# Shaping a minibinder against phosphatase NudJ

A phenylalanine on a loop is the landmark of this site on phosphatase NudJ. The site also includes an acidic loop, several strand residues and a short helical stretch.

Target sequence: MNSFEPHITVATVVEQDGRLLFVREHQDGELVLNQPAGHVEFGEDLMQAAYRETLEETAWQVEVTDLLGWYIFQPFKGAGVYYRACFVARPLKHDPRQKLDRGIEEAVWLTPQELSALQAEHRSPLVARCVSDYLSGRRLPLDSIYQHPWPLQQG

Starting binder, 64 residues: SEFGPPDEEAFDQFVEDYGEDELERMAAEVDAAGGQVDTPEALMELHIVGVWRRYRRRLEREAQ

Here is the predicted structure of the unmutated complex.
């Protein structure tokens, strides 16, 4: 009997000077917009994954400051179900020599208005929802997430 | 990337599950709205139409 195996992903909302950080990435030969985001990897806690994905996809080092929330999404009938932990993070430093992950065309800073004008290019409805929640002031403390302090081990 | 596009088998199942007539209806509604929508239902239709159209365009490019 197979168990339900959800996808656990992270994303960041990063703001600088009234602009939010996004990635343009290739999907089926087309460019789409998303927050910096990806799967949690073995050995990471959620904040570590959020830092890593943001660095790998945008070349920005960030400080995760708050949990925005959890966003549950099934992209289409029969698809896997994604549980996104979306964080708020402060930009610290851009490393222009960091090579972006495969499939990432560029990182861009957009105003909420510019993002809205590109709605047909959003990777999912979560892109706009996370921005809307962020702008409404939604913030949850990071200690709402507890990880027991022992190293995760593989085998 | 956070989540990938459907592979070929998953896409065939996607089209079968929604039905081409329903996908055409969704596409027409999205186009009539100018691509700017704000209800959860309409955002989901925009997303579904996007998946469908991007995959079709990929197939067209691969056939050339």
């Amino acid at each position: 009997m197979n168990s339900f195996e959800p996808h656990i992903t992270v994303a960041t909302v990063v703001e600088q000077d009234g602009r939010l950080l996004f990635v343009r990435e290739h999907q089926d030969g087309e460019l789409v917009l998303n927050q910096p985001a990806g799967h949690v990897e073995f050995g990471e806690d959620l904040m570590q994954a959020a830092y890593r994905e943001t660095l790998e996809e945008t070349a920005w080092q960030v400080e995760v400051t708050d949990l925005l929330g959890w966003y549950i999404f099934q992209p289409f009938k029969g698809a896997g179900v994604y549980y996104r932990a979306c964080f708020v993070a402060r930009p610290l430093k851009h490393d222009p020599r960091q090579k972006l992950d495969r499939g990432i065309e560029e990182a861009v800073w957009l105003t909420p208005q510019e993002l809205s004008a590109l709605q047909a290019e959003h990777r999912s409805p979560l892109v706009a929802r996370c921005v809307s929640d962020y702008l409404s002031g939604r913030r949850l403390p990071l200690d709402s997430i507890y990880q027991h302090p022992w190293p995760l081990q593989q085998g | 990337s956070e989540f990938g596009p459907p592979d070929e088998e998953a896409f065939d199942q996607f089209v079968e599950d929604y039905g081409e007539d329903e996908l055409e209806r969704m596409a027409a509604e999205v186009d009539a709205a100018g691509g700017q929508v704000d209800t959860p239902e309409a955002l989901m239709e925009l997303h579904i139409v996007g998946v469908w159209r991007r995959y079709r365009r990929r197939l067209e490019r691969e056939a050339q």

Every structure and every effect on binding described here is computed rather than measured. Each variant is built on, and compared with, the baseline, meaning the best design so far.

## Helix 3 and its neighbours

Q: What do V37→A and I48→L do to the starting binder?

A: Predicted affinity rises sharply, and both substitutions enter the baseline. Loop position 37 keeps its backbone hydrogen bond to target Q119, and position 48 in helix 3 still rests against target F76. Binder L43 and Y55 gain contacts with target P125 and D28, respectively, suggesting a better-seated helix, though neither substitution can be credited alone.

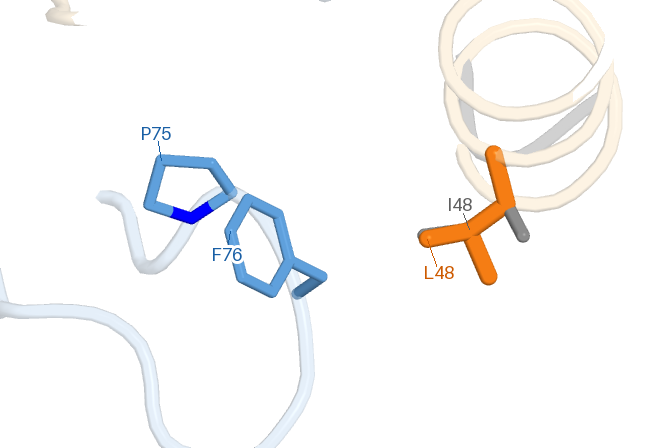
I48→L beside target P75 and F76, with the old side chain gray, the new one orange and target residues blue. In every panel, a dashed line is a polar contact in that particular model; the discussion ignores those that don't recur across predictions.

Q: How about P6→T in helix 1 with R54→K in helix 3?

A: Computed binding holds about level, so the baseline stays. Threonine gives up proline's contact with target F76, while lysine, long and positive like arginine, still lies against target E30 and V32. Binder E2 loses its hydrogen bonds to target T9 and N34 without evident cost.

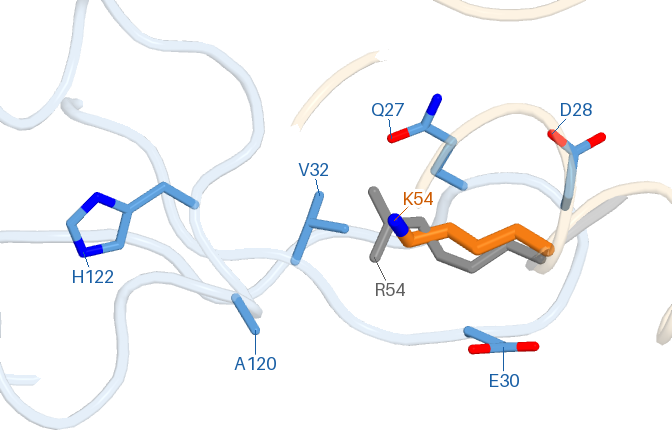
R54→K near target D28, E30 and V32.

Q: What follows from Q36→R in the loop and H47→F in helix 3?

A: Predicted affinity falls steeply. Position 36 only grazes the target either way. Histidine 47 hydrogen-bonds to the backbone of target P75 and R123; phenylalanine occupies the same site but cannot form those bonds, a plausible cause.

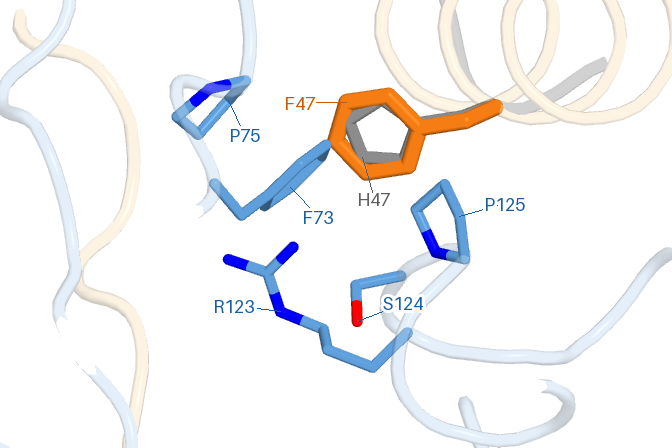
H47→F among target F73, P75, R123, S124 and P125.

Q: And if H47→F is paired with P5→F in helix 1?

A: Computed binding goes far down. Binder P5 only brushes target D28 and R123, and the variant cannot be placed reliably, so its contacts are unknown. The shared substitution casts suspicion on H47→F.

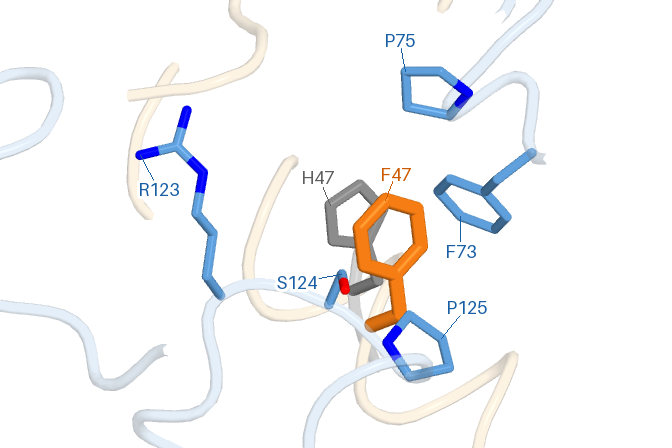
H47→F with target F73, P75 and R123 through P125.

Q: What happens with the adjacent substitutions H47→Y and L48→H?

A: There is a large fall in predicted affinity, and no dependable binding arrangement emerges. Tyrosine may be too long for histidine's backbone bonds, while a polar ring at 48 may suit target F76 less than leucine does.

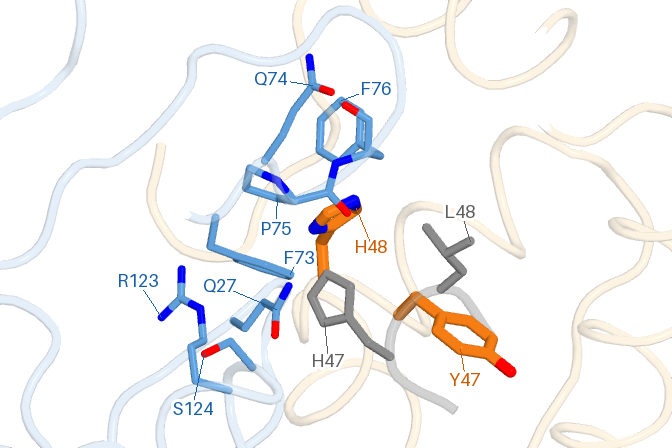
H47→Y and L48→H, laid onto the earlier pose, near target F73, P75 and F76.

Q: How do L48→Y and R54→N fare?

A: They send computed binding far down. Tyrosine still meets target F76, but the shorter, neutral asparagine leaves target E30 and V32 for D28. Binder D17 and Y18 also lose hold of target K77, so the disturbance appears to reach helix 1.

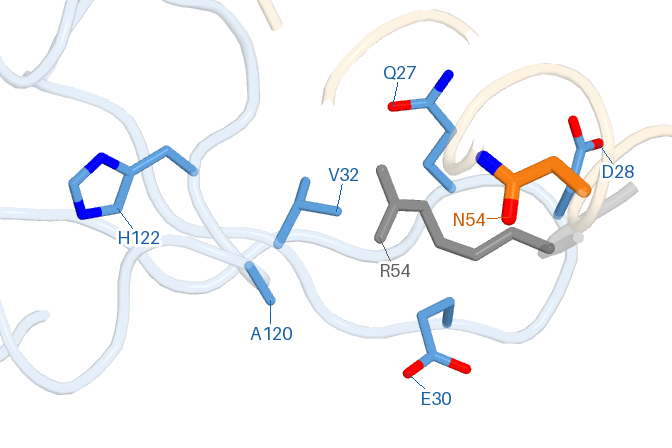
R54→N near target Q27, D28, E30 and V32.

Q: What about G35→L in the loop and R61→K at the end of helix 3?

A: Predicted affinity falls a long way. Leucine finds no lasting partner where glycine skimmed target Q119 and A120. Arginine 61 bonds to the backbone of target D28 and forms a salt bridge with E30, whereas lysine merely brushes G29. Arginine's branched tip may matter beyond its charge.

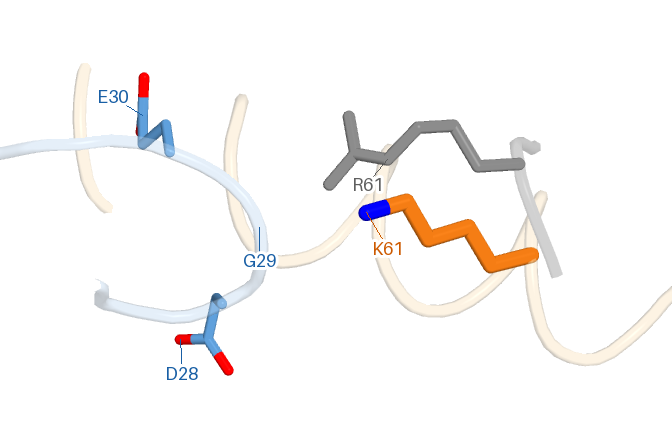
R61→K beside target D28, G29 and E30.

Q: Where do A37→H in the loop and V51→K in helix 3 lead?

A: Computed binding goes up, and both are carried forward. Valine hardly reaches target Q27, but lysine forms a salt bridge with target D28, suiting this acidic loop. Position 37 loses its backbone bond to target Q119, while binder D7 gains hydrogen bonds to target G80 and Y82. The salt bridge probably contributes, though it is not tested alone.

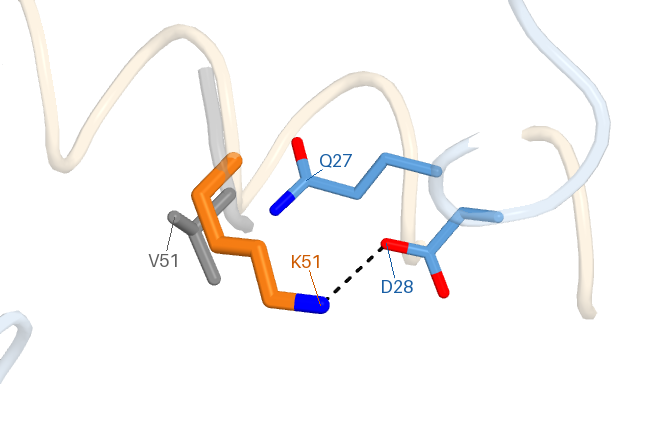
V51→K beside target Q27 and D28.

Q: On this baseline, what do H47→F and K51→V do?

A: Predicted affinity falls heavily. Valine removes the salt bridge to target D28, and phenylalanine loses the bond to the target's P75 backbone. The ring's wider contact, extending to target R123 and S124, apparently cannot compensate.

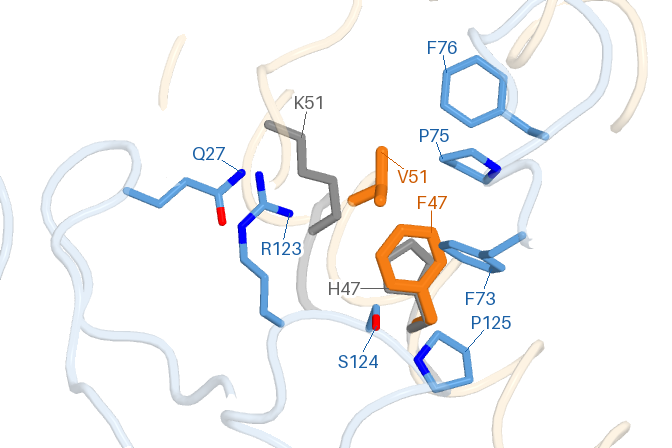
H47→F and K51→V with target Q27, F73, P75, F76 and R123.

## The N-terminus and helix 3

Q: What comes of S1→R in the N-terminal loop with H47→W?

A: Computed binding goes down sharply. Position 1 keeps its backbone bond to target E57. Tryptophan hydrogen-bonds to the backbone of target R123 instead of P75, suggesting that where the donor sits matters.

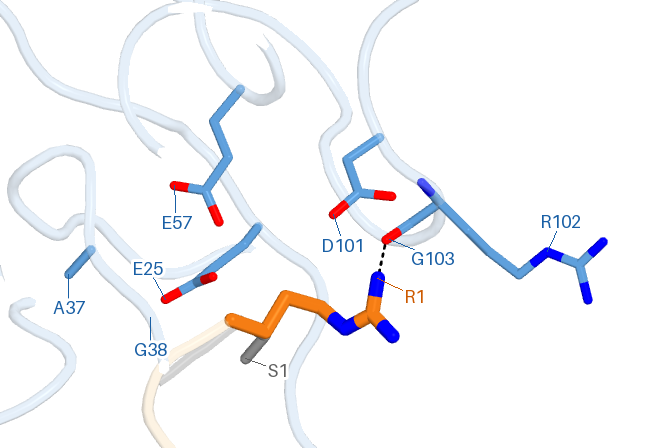
S1→R near target E25, A37, G38 and E57.

Q: And S1→T with H47→W?

A: Again predicted affinity falls steeply. Threonine trades the bond to target E57 for contact with target E25, and binder D7 loses its bonds to target G80 and Y82. Both tryptophan variants lack the bond to target P75, a likely common cause.

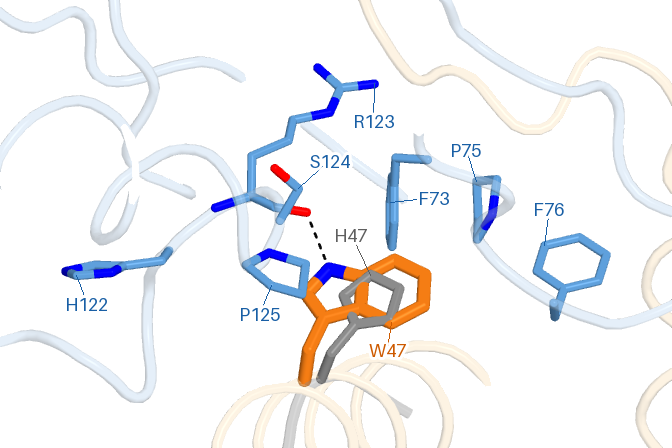
H47→W among target F73, P75, R123 and P125.

Q: How does helix 3 respond to L46→A and R58→E?

A: Computed binding drops greatly, leaving no trustworthy model of the complex. Alanine shortens a side chain that leaned on target Q119. Glutamate puts negative charge where arginine paired with target D28, probably causing repulsion.

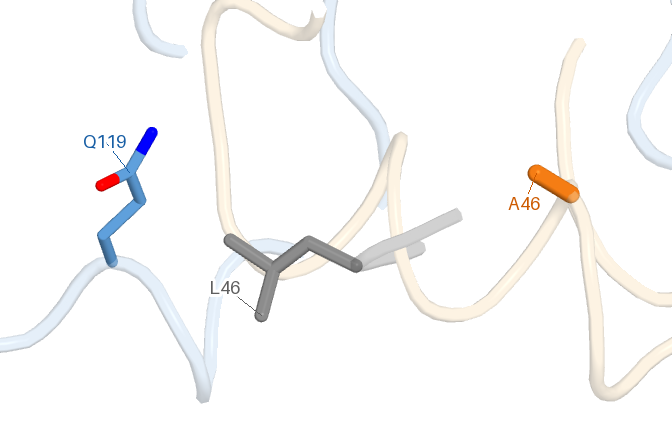
L46→A, laid onto the earlier pose, beside target Q119.

Q: What if R58→E comes with R54→Y?

A: The fall in predicted affinity is again large, and the binder's placement is uncertain. Besides reversing the charge at 58, this removes an arginine that hydrogen-bonds to target Q27 and the A120 backbone. Either change could be responsible.

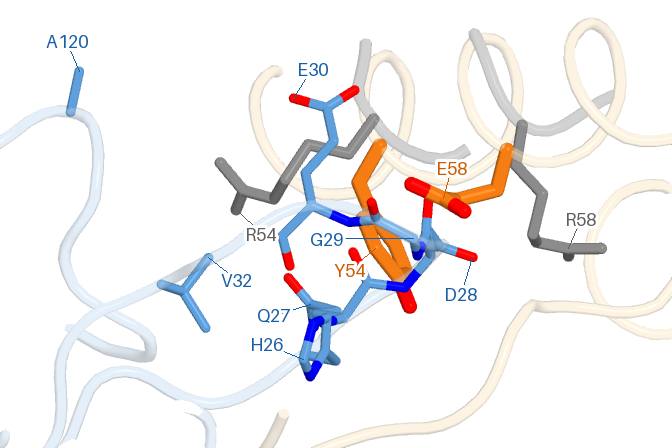
R54→Y and R58→E, laid onto the earlier pose, near target Q27, D28, E30 and A120.

## Helix 1 and the ends of the chain

Q: What is the effect of A10→L and F14→I in helix 1?

A: Computed binding goes far down. Both positions still touch target F76, and 14 still touches target K77. Binder M44 loses target P75, but the contacts do not readily explain so large a drop.

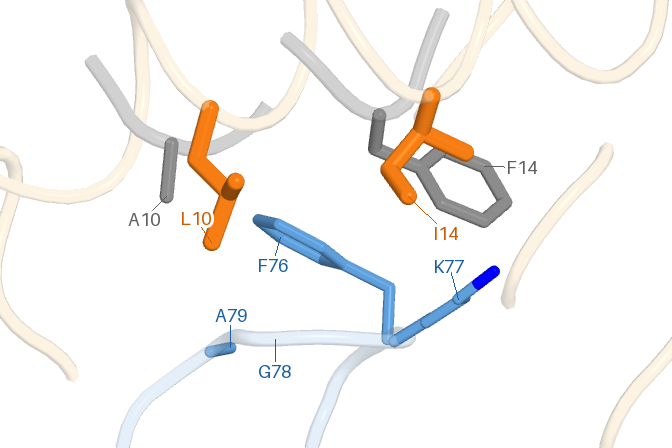
A10→L and F14→I beside target F76 through A79.

Q: What about E2→R in the N-terminal loop with L43→F in helix 3?

A: Predicted affinity plunges, and no reliable complex is modelled. Glutamate 2 forms a salt bridge with target R84 and hydrogen bonds with T9 and N34, so arginine there may be repelled. Binder L43 only skims target Q119 and P125, although added bulk could also interfere.

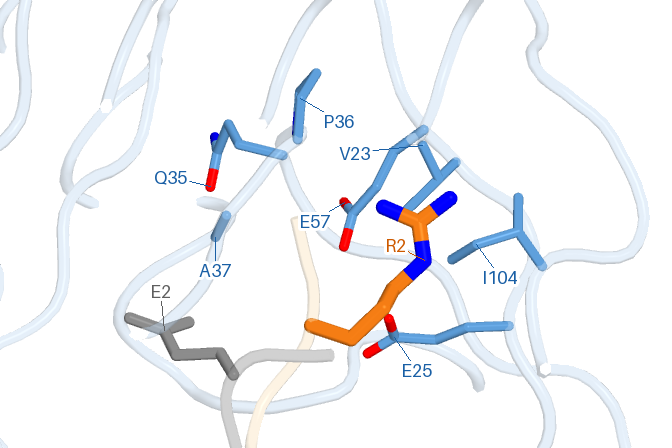
E2→R, laid onto the earlier pose, near target E25, A37 and E57.

Q: How do F11→L in helix 1 and R61→A in helix 3 compare with the baseline?

A: Computed binding goes down by a wide margin, with the binder's position unresolved. Leucine removes an aromatic partner of target F76, and alanine cannot reproduce arginine's bonds to target D28 and E30.

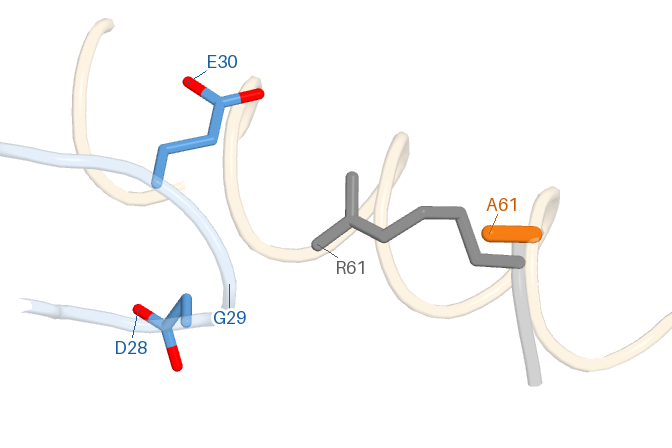
R61→A beside target D28, G29 and E30.

Q: What do S1→A and R58→Q bring?

A: Predicted affinity falls. Alanine preserves the backbone bond to target E57. Glutamine still touches target D28 but, being neutral, loses the salt bridge, the likelier explanation.

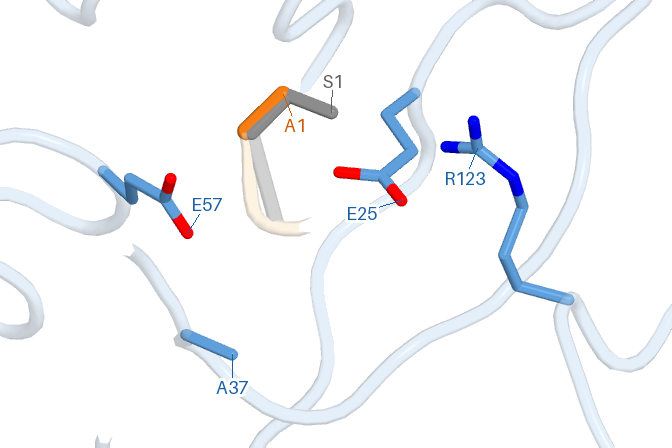
S1→A near target E25, A37, E57 and R123.

Q: What happens when E2→N joins E8→R in helix 1?

A: Computed binding goes down. Arginine 8 removes a like-charge encounter with target D28 but finds no stable partner. Asparagine 2 gives up target R84, T9 and N34 for a backbone bond to Y82. Since the T9 and N34 bonds were lost earlier without evident cost, the missing charge may matter most.

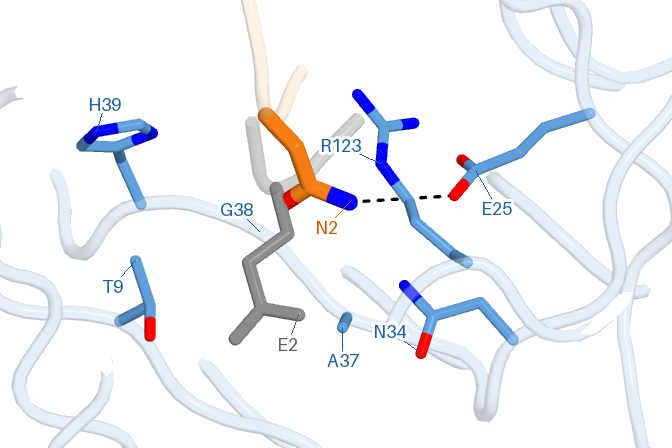
E2→N near target T9, E25, N34 and A37.

## The interface as a whole

The best design carries V37→H, I48→L and V51→K relative to the start, and its predicted affinity is far higher.

Final sequence: SEFGPPDEEAFDQFVEDYGEDELERMAAEVDAAGGQHDTPEALMELHLVGKWRRYRRRLEREAQ

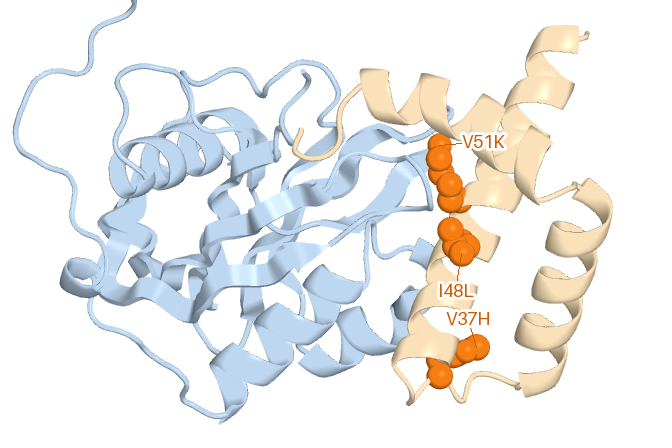
The final complex, with the target pale blue, the binder pale orange and side chains that differ from the start as orange spheres.

Because substitutions come in pairs, the lessons for single positions are inferences. The predictions favor histidine at binder position 47, nestled against target F73, P75 and P125 and bonded to the P75 backbone. Around target F76, they favor the binder's small A10, aromatic F11 and F14, and aliphatic L48.

They also favor matched charges: binder K51, R54, R57, R58 and R61 along target D28 and E30, and binder E2 against target R84. For predicted affinity, avoid larger aromatic rings at 47, neutral or reversed charges at 2 and 58, and replacing the arginine at 61.